Interviewer: How does a binder grip a site where greasy side chains such as phenylalanine and isoleucine lie among lysines and an arginine? Our target is the PH domain of opy1 from Schizosaccharomyces pombe: RVLKSGWLIKKGHATSTKKQLWAVLRRDQLSFYKDEKEYKTKFIFPTQDISAVAYYKEKSPKTFFLYLNEKIIRLIATSNEDAEEWVHVLRSTTG

The starting binder is a nanobody: QVQLVESGGGLVQAGDSLRLSCAASGRTSSTALMGWFRQALGKEREFVAVISLSGGNTYYTDSVKGRFTISRDNAKNTVYLQMNSLKPEDTAVYYCARLEGEPKPLAVFDEQYDYWGQGTQVTVSS

Modelled complex:
């Protein structure tokens, strides 16, 4: 069962590392696909590996961060409202 | 409250070296991360290197590995970025940043940092 899905940009720490991905959150996993048809999986993370969700609304609009075991992922939503929904549902699922 | 001041920037030729310094003042502790970021004209600010002040653990962006070295002198509240084998692509304003505490993994995103310097220009001509 899908808790939330939508387009997110995964932005690495180098300027040339933006990837637009279709994100799908289920209770047990967060998956990233090439597009909404979900044929090609790019990344999958168990929700239990997400230790924190950070949201610095004033510093970086539409942007939130996932703390995974040995790395942090920066994600950009389509709007501030979409980012707030992602943060809310992710914190409710992982927290 | 912490203030950061960068120095050491300048105009050099490809292949040259420069050493940047970042001096911190105010309420500082030994449990912080210090990072270097850079912003080239027309581009977004990007991560370069980070060091943990207590343990000396470091992390570098791929494009500078083997050429740049971040180091610290805790007695002087100063971190350094030694930049060797400079390339025109390294041209940017370099910023020092500080995050109180030492969360793991090491912070590589500018949004995570609390304090910032004004920046120092590094220009590398071919």
């Amino acid at each position: 069962r899908v808790l939330k899905s939508g387009w997110l940009i995964k932005k690495g720490h180098a300027t040339s590392t933006k990837k637009q991905l279709w994100a799908v959150l289920r209770r047990d996993q967060l998956s990233f696909y090439k597009d909404e048809k979900e044929y090609k999986t790019k990344f999958i993370f168990p929700t239990q590996d997400i230790s924190a969700v950070a949201y610095y609304k004033e510093k970086s609009p539409k942007t939130f961060f996932l703390y995974l075991n040995e790395k942090i992922i920066r994600l950009i939503a389509t709007s501030n409202e979409d980012a707030e929904e992602w943060v809310h549902v992710l914190r409710s699922t992982t927290g | 409250q912490v203030q950061l001041v960068e120095s050491g920037g300048g105009l050099v030729q490809a292949g040259d070296s420069l050493r940047l310094s970042c001096a911190a003042s105010g309420r500082t502790s030994s449990t912080a991360l210090m990072g270097w970021f850079r912003q080239a004209l027309g581009k977004e600010r990007e991560f370069v290197a980070v060091i943990s002040l207590s343990g000396g653990n470091t992390y570098y962006t791929d494009s500078v590995k083997g050429r740049f070295t971040i180091s610290r002198d805790n007695a002087k509240n100063t971190v350094y970025l030694q930049m060797n084998s400079l390339k025109p692509e390294d041209t940017a304003v370099y910023y020092c940043a500080r995050l109180e505490g030492e969360p793991k993994p090491l912070a590589v995103f500018d949004e995570q940092y609390d304090y910032w310097g004004q920046g120092t220009q590094v220009t590398v001509s071919s």

Designer: It has to cover the nonpolar surface while accommodating the charges. Every structure and outcome here is computed, and none is measured. Numbering runs sequentially along each chain, without an antibody scheme.

At the start, Phe109 in the binder's CDR3 loop lies against target Gly12, His13, Phe65, Ile72 and Arg74. Binder Asp110 and Glu111 form salt bridges with that arginine, while framework Glu44 pairs with target Lys11 and Lys18. Each round is compared with the baseline, the best design so far.

Interviewer: Does Asp114Ser, in CDR3, make the binder stickier?

Designer: Yes, it is predicted to be stickier, and it becomes the baseline. Both side chains only graze target Lys59. Binder Glu46 loses its hydrogen bond to the backbone of target Thr15, and binder Glu111 lets go of target Ser60, so the contacts don't explain the gain.

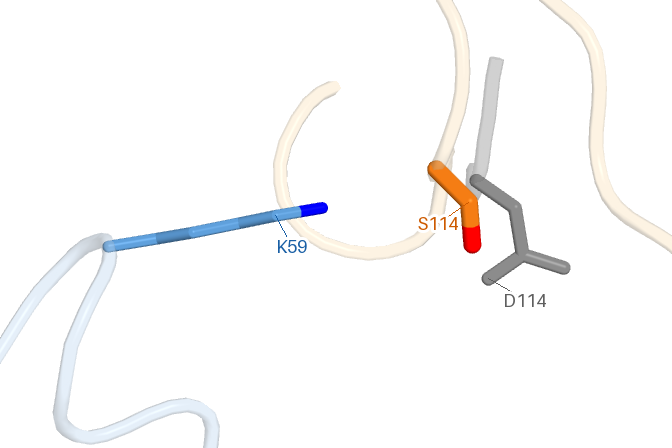
Asp114Ser beside target Lys59, with the old side chain gray, the new one orange and target residues blue. These views use one predicted model apiece and draw its polar contacts as dashes; some don't hold up in repeat predictions, and the text doesn't count them.

Interviewer: True or false: Tyr113Thr, next door, weakens binding.

Designer: True, the predicted binding is far weaker. Tyr113 makes a backbone hydrogen bond to target Lys59, whereas the threonine variant has no reliable docking. Threonine keeps the backbone atoms, so perhaps the ring helps hold the loop in shape.

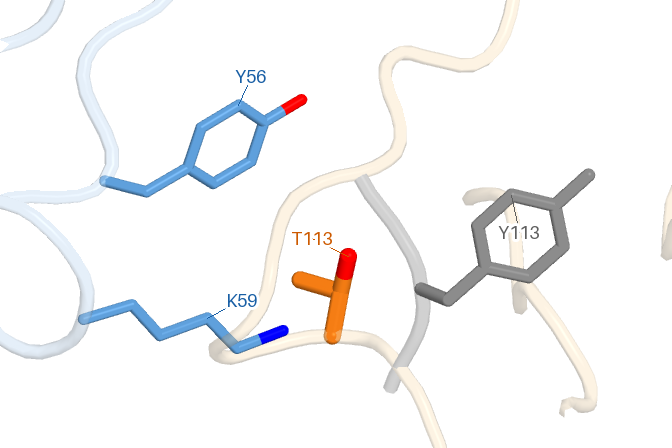
Tyr113Thr laid onto the earlier pose, with target Tyr56 and Lys59.

Interviewer: Your verdict on Pro103Ser+Gln112Met, both in CDR3: tighter, looser or the same?

Designer: Tighter, as modelled, and both are carried forward. Neither residue at 103 holds a steady contact. Gln112 touched only target Tyr56, while Met112 also reaches Phe65, Tyr67 and Ile72. Binder Leu106 settles against target Glu70 and Ile72 as Pro105 withdraws, and Phe109 adds target Ile73. A flexible, nonpolar methionine plausibly suits this aromatic patch, but the pair shares the credit.

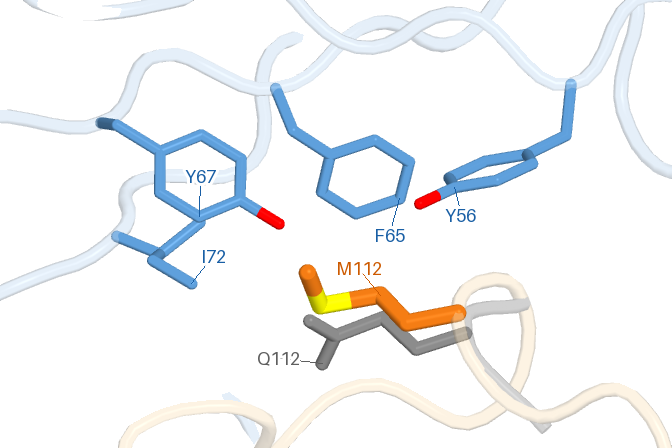
Gln112Met among target Tyr56, Phe65, Tyr67 and Ile72.

Interviewer: Where does Met112Ile stand relative to the new baseline?

Designer: Far behind in predicted binding. Isoleucine keeps target Tyr56 and Phe65 but misses Tyr67 and Ile72. The pose shifts, and binder Leu106 loses its packing. Being greasy is apparently not enough, and methionine's longer, unbranched reach may be what counts.

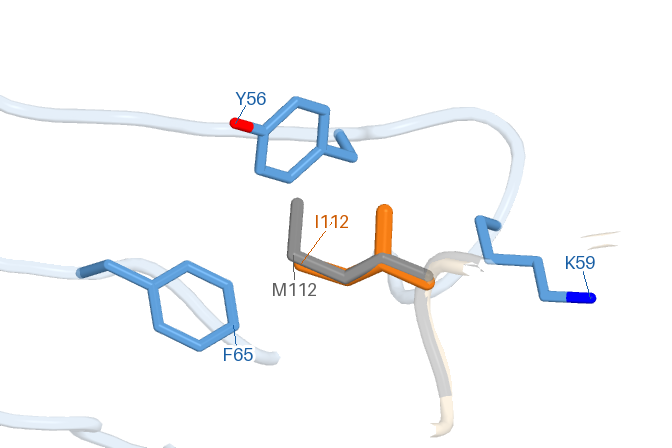
Met112Ile with the old binder laid onto the new pose, near target Tyr56, Lys59 and Phe65.

Interviewer: Is the binder stickier with Phe109Trp?

Designer: No, it is expected to be much less sticky. Phenylalanine fits between the target's Gly12 and His13 loop and strand residues Phe65, Ile72, Ile73 and Arg74. With tryptophan, no trustworthy pose emerges. The double ring may be too large for that space.

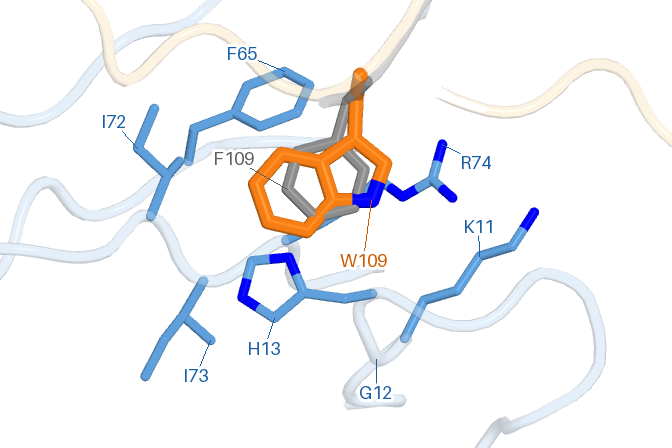
Phe109Trp with target residues including His13, Phe65, Ile72 and Arg74.

Interviewer: True or false: Leu106Phe, also in CDR3, makes a weaker binder.

Designer: True, far weaker in the prediction. Locally it looks attractive: phenylalanine keeps leucine's contacts with target Glu70 and Ile72, and adds Lys71 and a backbone hydrogen bond to Tyr67. Binder Glu111 also regains target Ser60. But framework Glu44 loses its salt bridge to target Lys11, and framework Phe47 stops packing against target His13. The local gains seem to come at the framework's expense.

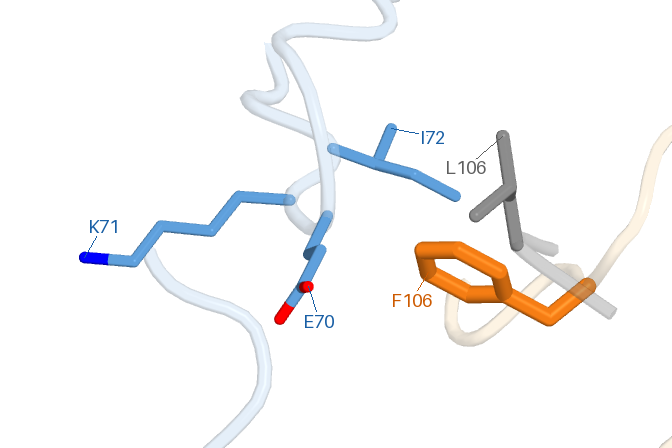
Leu106Phe with the old binder laid onto the new pose, near target Glu70, Lys71 and Ile72.

Interviewer: Tighter, looser or the same for Phe109Thr?

Designer: Much looser, by the computation, with no dependable pose. A small, partly polar threonine probably cannot span the gap from target His13 to Phe65 and Ile72 as the ring does.

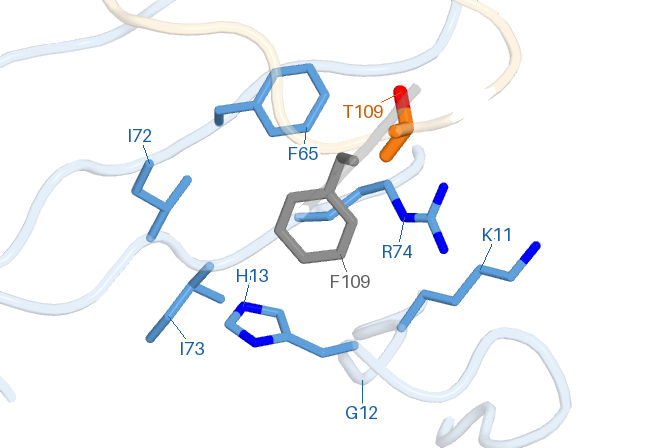
Phe109Thr with target residues including Gly12, His13, Phe65 and Ile72.

Interviewer: And where does Phe109Val stand?

Designer: Far behind the baseline in modelled binding, again without a credible docking. Valine has roughly threonine's shape but no hydroxyl, so polarity alone is unlikely to explain the previous round. Both lack the ring's size and flat face.

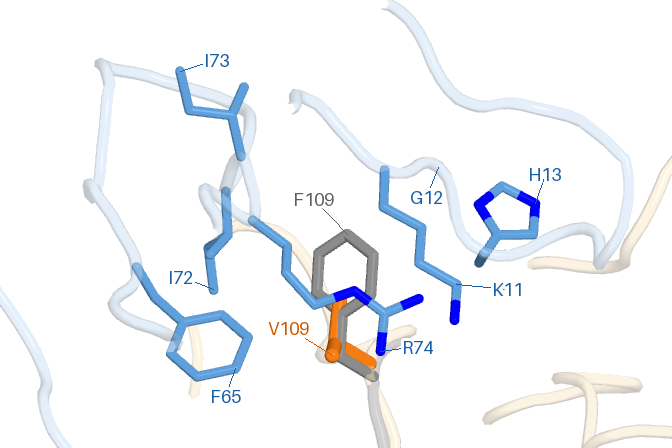
Phe109Val laid onto the earlier pose, with target residues including His13, Phe65 and Ile72.

Interviewer: Does Phe109Gln add stickiness?

Designer: No, predicted stickiness drops sharply, and the binder finds no convincing placement. Glutamine is longer than valine, but it would offer a polar amide where the ring meets target Phe65 and Ile72, probably a poor exchange.

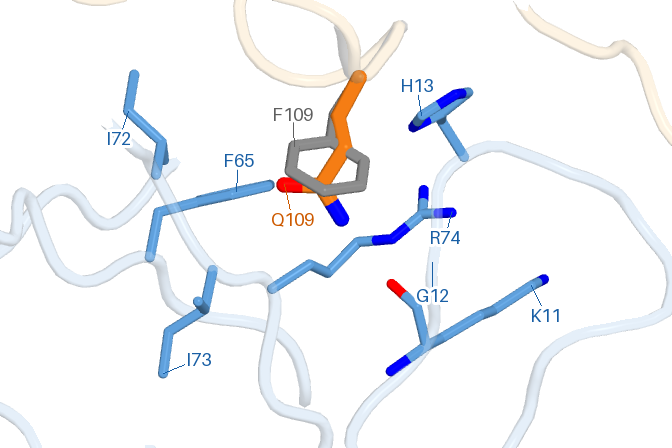
Phe109Gln laid onto the earlier pose, with target residues including Phe65, Ile72 and Arg74.

Interviewer: True or false: Leu106Arg weakens binding.

Designer: True, it is predicted to be weaker, though the drop is smaller than with phenylalanine there. Arginine might have paired with target Glu70, but it only brushes Glu70 and Ile72, where leucine packed. Binder Phe109 also loses target Ile73. A compact nonpolar side chain seems to fit better.

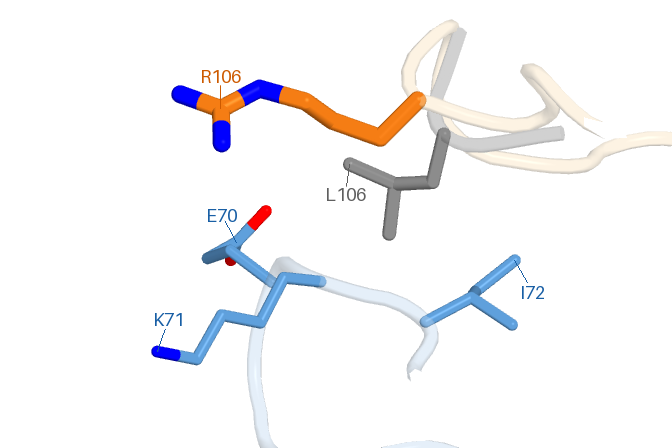
Leu106Arg beside target Glu70, Lys71 and Ile72.

Interviewer: What is the verdict on Val108Phe, in CDR3?

Designer: Far looser, as computed. Valine rests against target His13, and although a ring could in principle stack on histidine, this variant has no reliable pose. Binder Phe109 already lies against that histidine, so there may be little room.

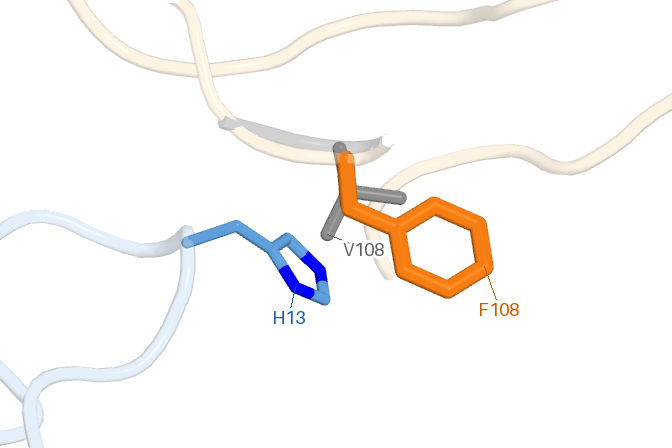
Val108Phe laid onto the earlier pose, beside target His13.

Interviewer: Where does its neighbour, Ala107Gln, stand?

Designer: A long way behind the baseline in the prediction. Alanine just skims target Ile72, and with glutamine the docking becomes uncertain. A longer polar side chain may crowd the interface or disturb the loop.

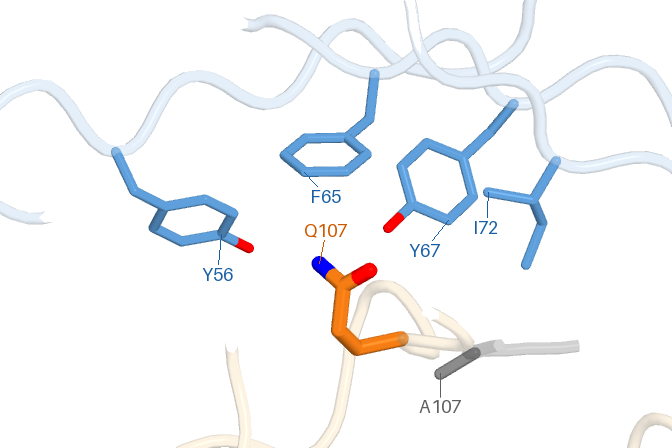
Ala107Gln near target Tyr56, Phe65, Tyr67 and Ile72.

Interviewer: Does Gly55Ser, in CDR2, make the binder stickier?

Designer: Yes, the modelled binder is stickier, and this is the new baseline. Neither glycine nor serine touches the target steadily. Over in CDR3, Pro105 returns to target Glu70, Lys71 and Ile72, while Leu106 eases away. Serine may restrain CDR2 and act indirectly, but the contacts don't establish a cause.

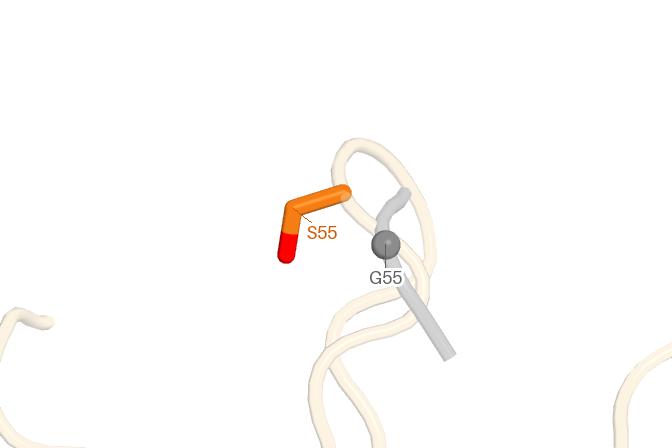
Gly55Ser, with no target residue close enough to be drawn.

Interviewer: True or false: Tyr59Ile+Phe109Met, in CDR2 and CDR3, gives a weaker binder.

Designer: True, predicted binding is far weaker. Binder Tyr59 lightly touched target His13, and isoleucine has no steady contact. The binder docks differently, with Met109 against target Trp7, Leu8, Ile9, Gln20, Ala77 and Thr78, and a backbone hydrogen bond to Gln20. Losing the ring at 109 fits the earlier rounds, but the effects of the two substitutions cannot be separated.

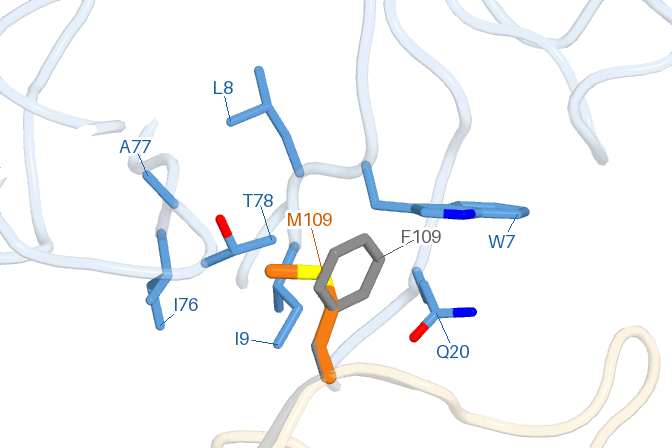
Phe109Met with the old binder laid onto the new pose, near target residues including Trp7, Ile9, Gln20 and Thr78.

Interviewer: Tighter, looser or the same for Leu106Tyr+Glu111Asn?

Designer: Much looser in the model, with no trustworthy pose. Leu106 now only grazes target Ile72. Glu111 packs against target Phe65 and Arg74, forms a salt bridge with that arginine, and makes a backbone hydrogen bond to Lys59. Neutral asparagine cannot supply the salt bridge, and a ring at 106 fared badly before, so either could be responsible.

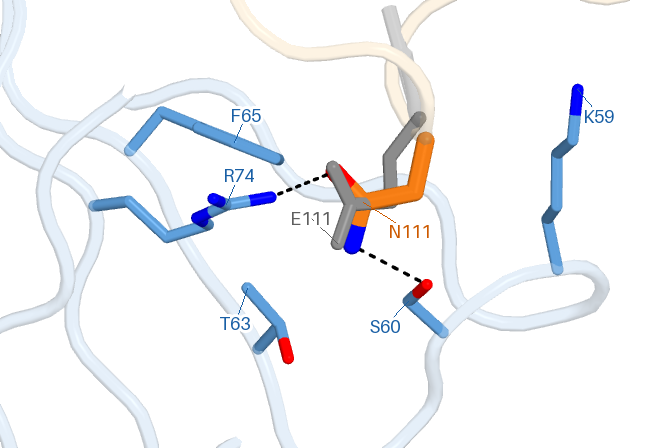
Glu111Asn near target Lys59, Ser60, Thr63, Phe65 and Arg74.

Interviewer: Where does Ser103Pro+Met112Ile stand against the baseline?

Designer: Far behind in expected binding, without a dependable docking. In the baseline, Ser103 lightly touches target Tyr67 and Ile72, and Met112 covers those along with Tyr56 and Phe65. Restoring the original proline does not rescue isoleucine at 112, though its own effect remains unknown.

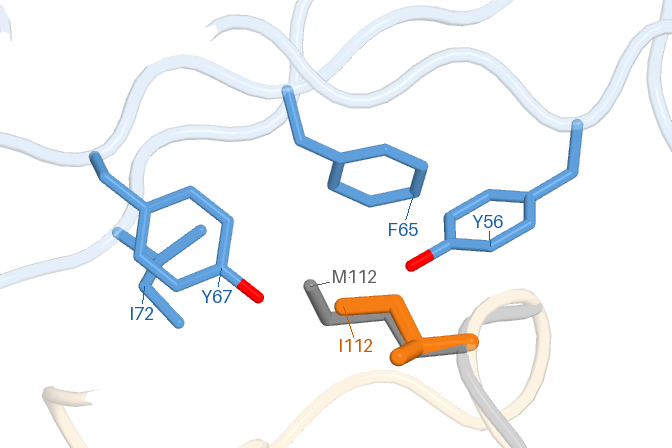
Met112Ile laid onto the earlier pose, with target Tyr56, Phe65, Tyr67 and Ile72.

Interviewer: With Ser55 now in place, does Phe109Gln make the binder stickier?

Designer: No, it is again predicted to be far less sticky, and no convincing pose appears. Phenylalanine still spans target Gly12, His13, Phe65, Ile72 and Arg74, and the amide seems no better a replacement in this background.

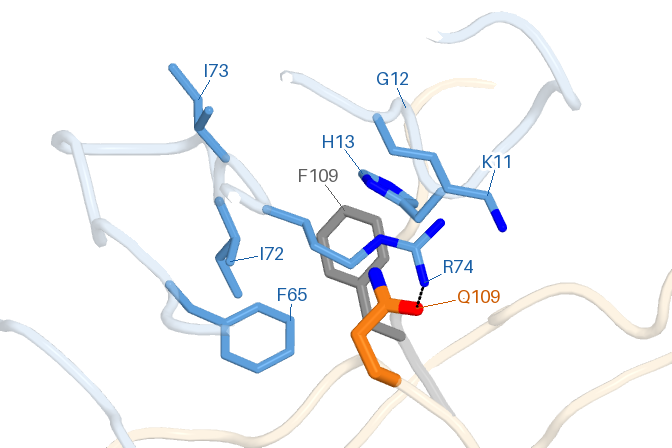
Phe109Gln with target residues including Gly12, His13, Phe65, Ile72 and Arg74.

Interviewer: Which design comes out best overall?

Designer: The one carrying Gly55Ser+Pro103Ser+Gln112Met+Asp114Ser. Its predicted binding is far better than the starting design's, although the modelled interface is only moderately confident. Its sequence is: QVQLVESGGGLVQAGDSLRLSCAASGRTSSTALMGWFRQALGKEREFVAVISLSSGNTYYTDSVKGRFTISRDNAKNTVYLQMNSLKPEDTAVYYCARLEGESKPLAVFDEMYSYWGQGTQVTVSS

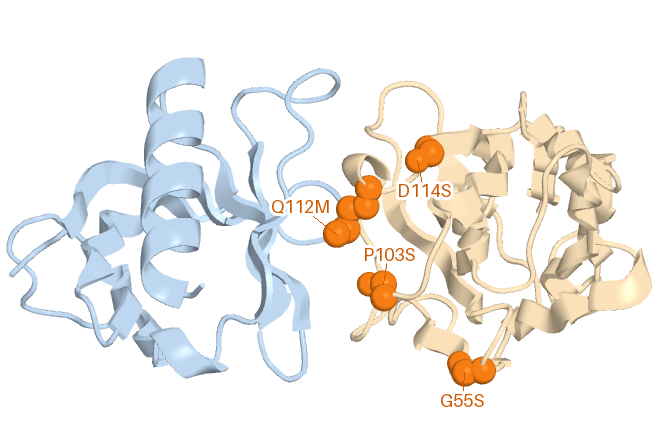
The whole final complex, with the target pale blue, the binder pale orange and side chains that differ from the start as orange spheres.

Interviewer: So what does this target want from a binder?

Designer: The predictions favor a nonpolar centre supplied by CDR3. They favor phenylalanine at 109, between target His13, Phe65, Ile72 and Arg74, and a long, flexible methionine at 112 across target Tyr56, Phe65, Tyr67 and Ile72. Around these, they prefer small residues at 107 and 108, leucine at 106 and tyrosine at 113. Serines at 55 and 114 help for reasons the contacts leave unclear.

The best model also sets binder Pro105 against target Glu70, Lys71 and Ile72, and pairs binder Asp110 and Glu111 with target Arg74. From the framework, Glu44 meets target Lys11, Glu46 hydrogen-bonds to Thr15, and Phe47 rests on His13. None of these positions is tested alone.

The predictions argue against larger, smaller or polar replacements at 109, isoleucine at 112, threonine at 113, added bulk at 107 or 108, and phenylalanine or arginine at 106. They also caution against gaining contacts in one spot while losing them across the interface.